Side-chain replacements in a nanobody against a Streptomyces LysR regulator

The target is a LysR family transcriptional regulator from Streptomyces, possibly just one domain of it. The site spans helices, short strands and their connecting loops.

Target sequence: MLDVRRLNMLRTVAARGSITAAAHSLDLTAGAVSQQLAALRNDVGVDLLRPDGRTVTLTEAGRVLVEHADRILAAVREAESAVAAVKGSVGTATTLAALPSTVSRIVAPALTALGAQHPLLTVTCLVTDRAQLRELALGTVDVVLGQRYQHLPEATPQGVEISPLVD

Starting nanobody: QVQLQESGGGLVQPGGSLRLSCAASGRTFSLNARSWFRQAPGKEREFVAVADLNLGLAFYADSVQGRFTVSRDDAKNTVYLQMNSLKPEDTAVYYCAIGDFDDDNEDDYYWGQGTQVTVSS

Modelled complex:
């Protein structure tokens, strides 16, 4: 069966015009690339490359295989994207931390609207007025509804994204 | 370190044959090619042949095409240059080198010490 990784190596050699340039592009050694292309040649049973001066070029079989490799790699990327889209639509349990002052006016109406539109989503609200960014960084909560005090110099923790909602 | 030792040079009459050897030691596993170069007195070093050990591909300079052949013995980590139908113009010091098959920067290669080939009546 054709190996998708080896097909990508053949395509890269064709695009770059040399084994050394392809190896650099793939962050591999030229020996590793040539070894995998030799394995691909053995899998298909015909030569895919021939000498051209001090470099290589595709044989007719190699050219045909590269044309198909482009379509195969596109189909692989499409399948990976389709699976990623399914992951994004699967329901999940989410823990929200919010200030007490926001519960009745913001959190409760938002959860009501969210539950109507996404009935499989479970949201647990932790009402607290301290250490909300630390709880997010520790993974204790998934989302924080907080208030940013502009006079306080605070750095955004690594792995946290902040989006403004209201002033 | 990669180390190379050429052998098999000597004196031969025109039309004769000679087989050069290049034994390699050290870490060569990331390098896919073995090359032969030569330098005649008063001339620049010139390319003779290169072979990719994995793909089994070889390329020869026009001046030696059909007369010279690269082969190998993997058990001995040795490559050979079989030189047939030798001409006086083939007289030179022959060097083997290890590098990447299509790397045109010869300064990146590991070089042997060379072996003299003399073709004379």
């Amino acid at each position: 069966m054709l190996d998708v990784r080896r097909l990508n190596m053949l395509r890269t050699v064709a695009a770059r015009g040399s084994i050394t340039a392809a190896a650099h592009s793939l962050d591999l050694t030229a020996g590793a690339v040539s070894q995998q292309l030799a394995a691909l040649r053995n899998d298909v049973g015909v030569d895919l490359l021939r000498p051209d001066g001090r470099t290589v070029t595709l044989t007719e079989a190699g050219r045909v295989l590269v044309e198909h490799a482009d379509r195969i790699l596109a189909a692989v990327r499409e399948a990976e994207s389709a699976v990623a889209a399914v992951k994004g639509s699967v329901g999940t349990a989410t823990t929200l931390a919010a200030l007490p002052s926001t519960v009745s006016r913001i959190v409760a109406p938002a959860l009501t609207a969210l539950g109507a539109q996404h009935p499989l989503l479970t949201v647990t609200c932790l009402v607290t007025d301290r250490a909300q960014l630390r709880e997010l960084a520790l993974g204790t909560v998934d989302v924080v509804l907080g208030q940013r005090y502009q006079h306080l110099p605070e750095a955004t923790p690594q792995g946290v994204e902040i989006s403004p909602l209201v002033d | 370190q990669v180390q190379l030792q050429e052998s098999g040079g000597g004196l031969v009459q025109p039309g004769g044959s000679l087989r050069l050897s290049c034994a390699a030691s050290g870490r060569t596993f990331s390098l896919n090619a073995r090359s032969w170069f030569r330098q005649a007195p008063g001339k620049e070093r010139e390319f003779v042949a290169v072979a990719d050990l994995n793909l089994g591909l070889a390329f020869y300079a026009d001046s030696v095409q059909g007369r010279f052949t690269v082969s190998r013995d993997d058990a001995k980590n040795t490559v050979y240059l079989q030189m047939n139908s030798l001409k006086p113009e083939d007289t030179a010091v022959y060097y083997c080198a290890i590098g990447d098959f299509d790397d045109d920067n010869e300064d990146d290669y590991y070089w042997g010490q060379g072996t003299q080939v003399t073709v004379s009546s």

Numbering is sequential along each chain, not by an antibody scheme. All structures and binding changes here are computed, and none is measured. Each step is compared with the parent sequence, meaning the best design so far, and every replacement is in the binder.

1. L to F at position 31, in CDR1, sends computed binding sharply up. The leucine has no consistent contact, and the phenylalanine only grazes target G31. Binder F101 and D103 gain backbone hydrogen bonds to target R54, while binder N54 loses its bond to target G31, so the benefit may be indirect. F31 is carried forward.

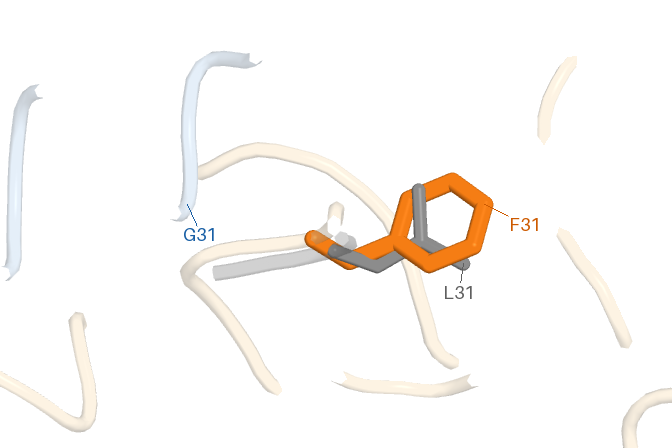
L to F at position 31 beside target G31, with the old side chain gray, the new one orange and target residues blue. These views use one predicted model apiece and draw its polar contacts as dashes; some don't hold up in repeat predictions, and the text doesn't count them.

2. A to N at position 58, in CDR2, makes predicted affinity much lower. The alanine just brushes target P51, and the variant cannot be placed reliably. So faint a contact does not explain the drop.

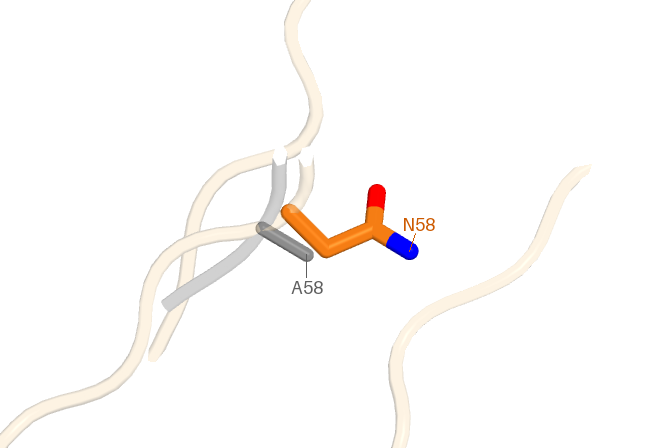
A to N at position 58, with no target residue near enough to draw.

3. Y to K at position 109, in CDR3, is expected to hurt. The tyrosine hydrogen-bonds to target R54, whereas lysine brings a positive charge close to that arginine. Binder D104 gains a salt bridge to R54, apparently too little to offset the lost bond and likely repulsion.

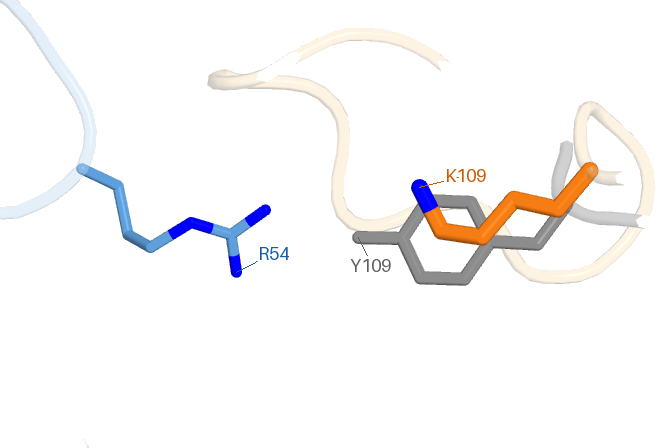
Y to K at position 109 beside target R54.

4. Four replacements come together: S to R at position 30, F to M at 31, D to R at 52 and F to S at 59. Computed binding goes far down, leaving no dependable pose. In the parent sequence, S30 and F31 lie by target G31, D52 hydrogen-bonds to target S34, and F59 rests on target G53 and R54. No single replacement can be blamed.

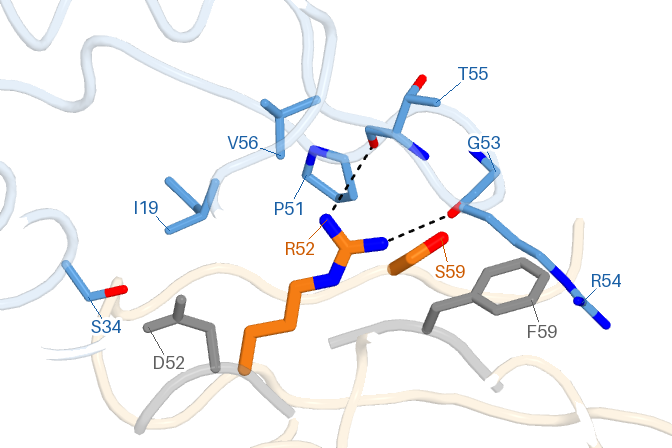
F to S at position 59 and D to R at 52, with target S34, G53 and R54.

5. With F to K at position 101, in CDR3, predicted affinity is far lower. The ring normally lies against target R54, T55 and V56, and the variant's placement is uncertain. Lysine probably suffers from lacking a flat face and from sharing the arginine's charge.

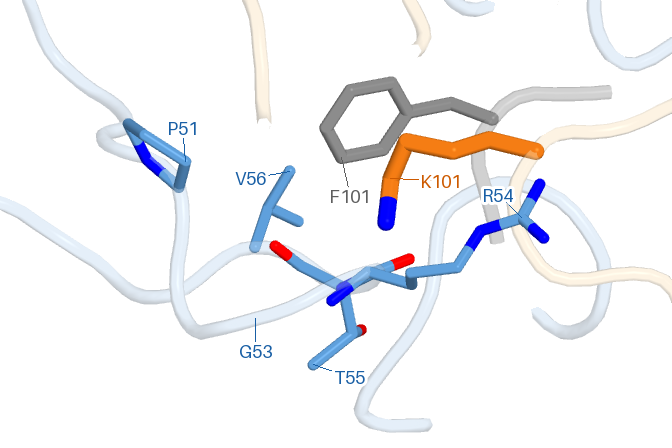
F to K at position 101, overlaid on the parent's pose, with target R54, T55 and V56.

6. N to M at position 32, in CDR1, is expected to hurt badly. Methionine keeps the asparagine's contacts with target A30 and S34 and also reaches target I19. The contacts alone do not account for the loss, though a shorter, polar side chain may suit the spot beside S34 better.

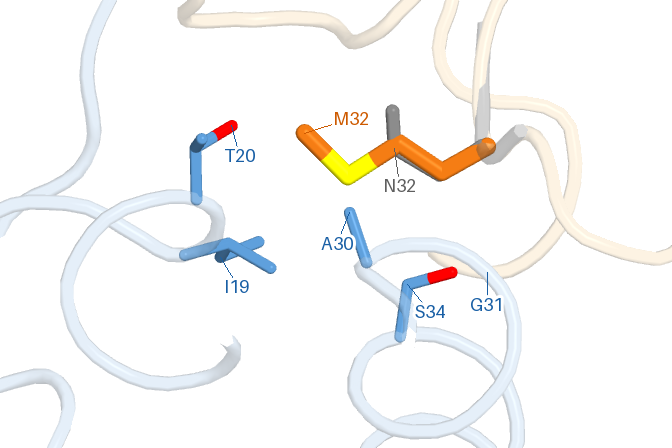
N to M at position 32 with target I19, A30 and S34.

7. This step combines F to K at position 31, N to M at 32, F to N at 101 and Y to M at 109. Computed binding goes steeply down, and no trustworthy pose emerges. The aromatics facing target G31 and R54 are removed together. M32 is already costly alone, but the others' shares are unknown.

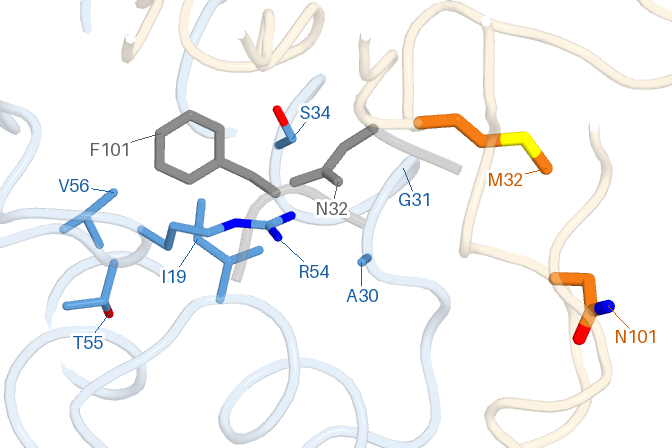
F to N at position 101 and N to M at 32, overlaid on the parent's pose, with target A30, S34 and R54.

8. Y to D at position 109 gives much lower predicted affinity. An acid might seem a natural replacement for the tyrosine bonded to target R54, yet the model cannot settle on a pose. Since both charges fare poorly here, tyrosine's reach or ring probably matters.

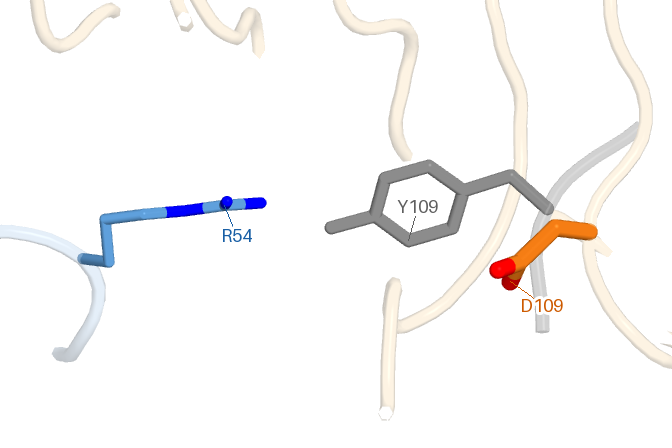
Y to D at position 109, overlaid on the parent's pose, with target R54.

9. L to W at position 57, in CDR2, leaves computed binding about level. Tryptophan keeps the leucine's contacts with target R50, P51 and V56 and adds I19 and L49. However, binder F101 loses touch with target T55 and V56, and binder D102 with T55, so gains and losses may cancel. The parent sequence keeps leucine.

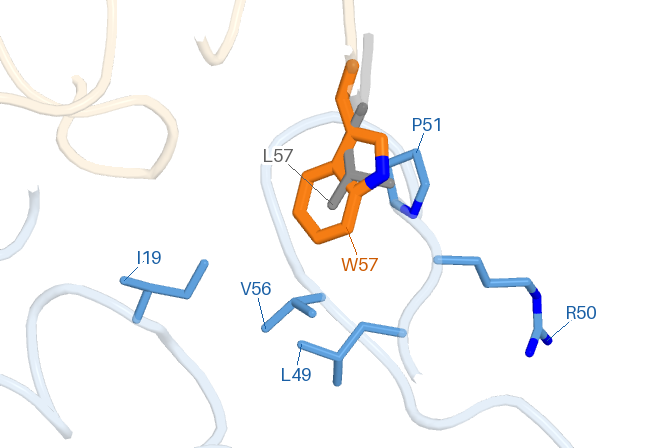
L to W at position 57 with target I19, L49, R50, P51 and V56.

10. D to P at position 102, in CDR3, is expected to hurt greatly. The aspartate hydrogen-bonds to the backbone of target I19 and T20 and to the T20 side chain. Proline has no polar side chain to do this and constrains the loop, which may be why no convincing pose appears.

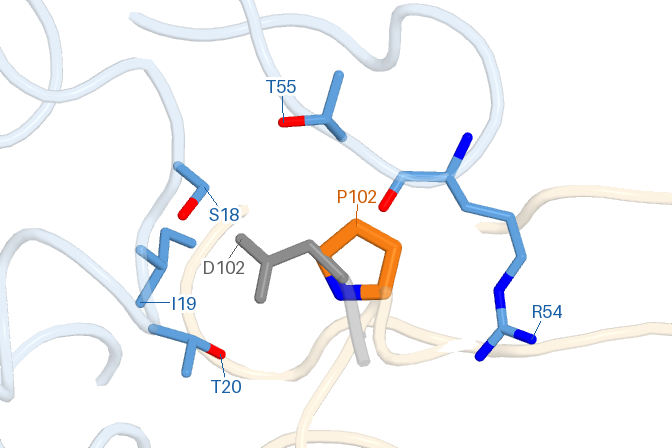
D to P at position 102, overlaid on the parent's pose, with target S18, I19 and T20.

11. For D to N at position 102, predicted affinity is much lower, again without a reliable pose. Asparagine nearly matches aspartate in shape, so the charge looks important. Target I19 and T20 begin a helix, where exposed backbone NH groups typically welcome a carboxylate.

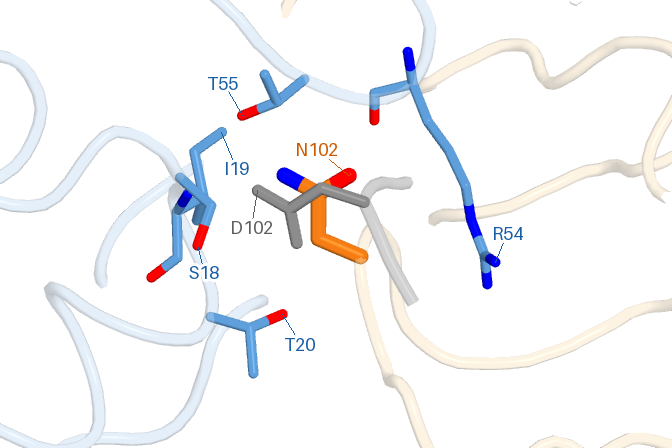
D to N at position 102 with target S18, I19 and T20.

12. F to D at position 101 takes computed binding a long way down, and the binder's position becomes uncertain. Despite the neighboring target R54, an acid does not rescue what lysine loses. The ring's cover over target R54, T55 and V56 seems to count more than charge.

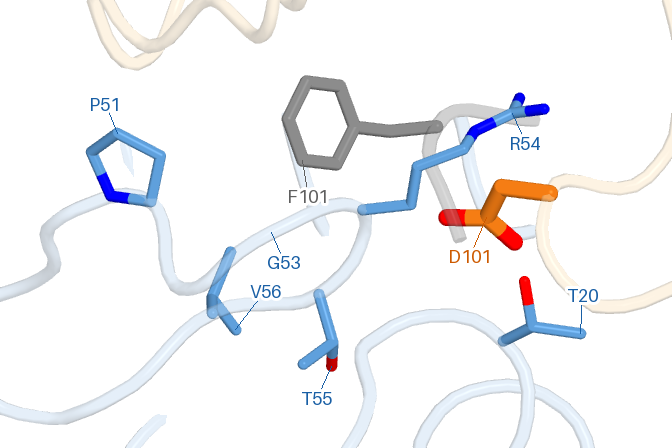
F to D at position 101, overlaid on the parent's pose, with target R54, T55 and V56.

13. D to L at position 104, in CDR3, is expected to help. Aspartate hardly meets target R54, while leucine settles against it, plausibly along the arginine's nonpolar stem. Binder L57 trades target V56 for L49, and binder F101 and D103 lose their backbone bonds to R54. L104 joins the parent sequence.

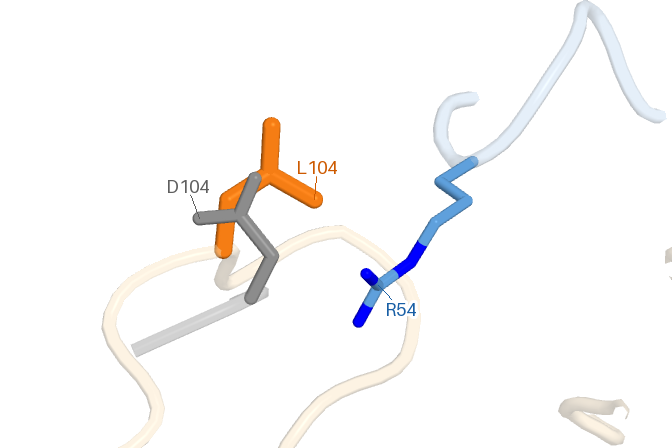
D to L at position 104 beside target R54.

14. After D to Y at position 103, predicted affinity is far lower and no pose is credible. The aspartate makes only glancing contact with target T20 and R54, which leaves the cause unclear. It may support the shape of CDR3.

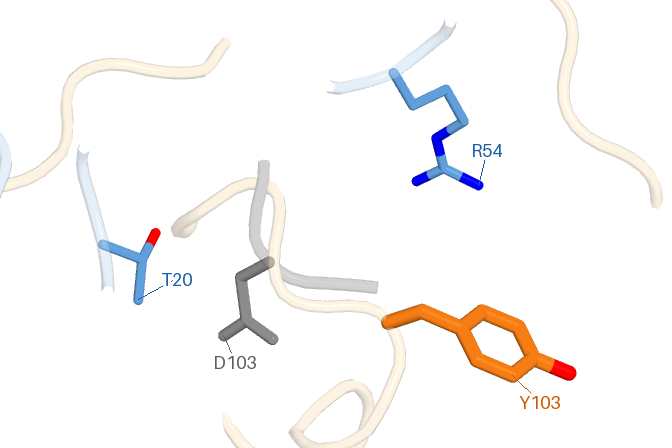
D to Y at position 103, overlaid on the parent's pose, with target T20 and R54.

15. Computed binding goes down heavily with D to N at position 52, in CDR2. The hydrogen bond to target S34 survives, but binder N54 loses its own bond to S34, and binder N54 and L55 lose backbone bonds to target R41. Asparagine may shift the loop around it.

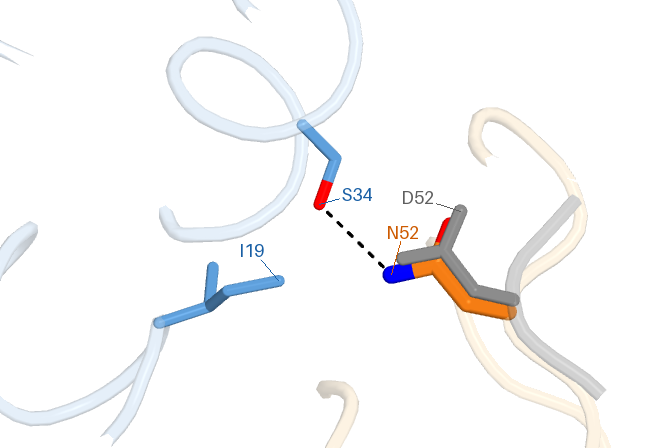
D to N at position 52 with target I19 and S34.

16. F to Y at position 101 is expected to hurt severely. Tyrosine stays on target R54 but leaves T55 and V56. Contacts reshuffle elsewhere too, with binder D52 losing its bond to target S34 and binder F37 meeting R54. The added hydroxyl may fit poorly at the ring's tip.

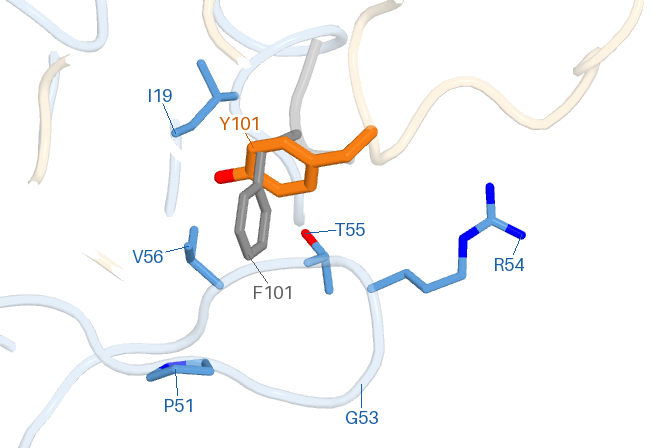
F to Y at position 101 with target R54, T55 and V56.

17. Here the replacements are F to S at position 29, D to Q at 52, L to W at 57 and F to W at 101. Predicted affinity is higher, and all are kept. S29, like the phenylalanine, only skims target G31, now also A32. Q52 preserves the bond to target S34, so an acid is not essential there. W57 adds target V56 to the leucine's contacts. W101 gives up V56 but still covers target R54 and T55 and now hydrogen-bonds to their backbone. The tryptophans may complement each other, but credit cannot be divided.

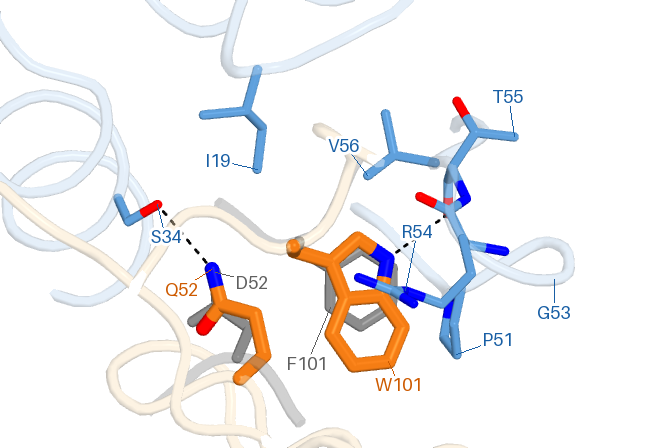
F to W at position 101 and D to Q at 52, with target S34, R54, T55 and V56.

The best design overall comes from step 17 and carries S29, F31, Q52, W57, W101 and L104. Its modelled interface is confident, and its predicted affinity is far higher than the starting nanobody's.

Final sequence: QVQLQESGGGLVQPGGSLRLSCAASGRTSSFNARSWFRQAPGKEREFVAVAQLNLGWAFYADSVQGRFTVSRDDAKNTVYLQMNSLKPEDTAVYYCAIGDWDDLNEDDYYWGQGTQVTVSS

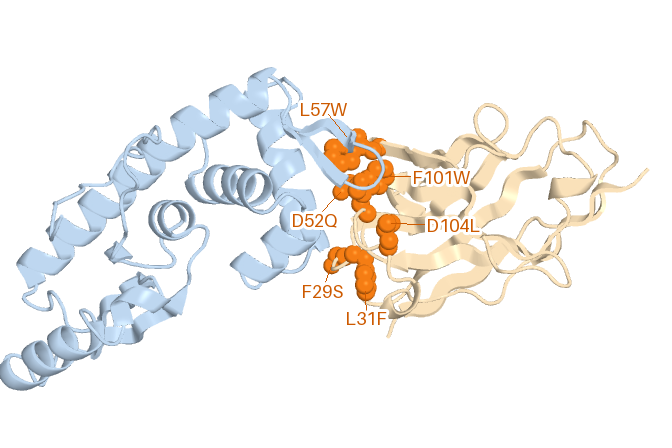
The final complex, target pale blue and binder pale orange, with side chains changed from the start as orange spheres.

The predictions favor surrounding target R54 with uncharged side chains: F at binder position 101 (or W in the final combination), L at 104, and the original F59 and V50. They favor aspartate at 102 against the backbone of target I19 and T20. Target S34 suits polar partners, N at 32 and D or, in the final combination, Q at 52. The patch around target L49 to P51 accepts L or W at 57, and F beats L at 31 despite little direct contact.

The predictions argue against K or D at 101 and 109, proline at 102, methionine at 32, and the larger side chains tried at 58 and 103. Even conservative replacements deserve caution, since D to N at 52 or 102 and F to Y at 101 all bring computed binding sharply down.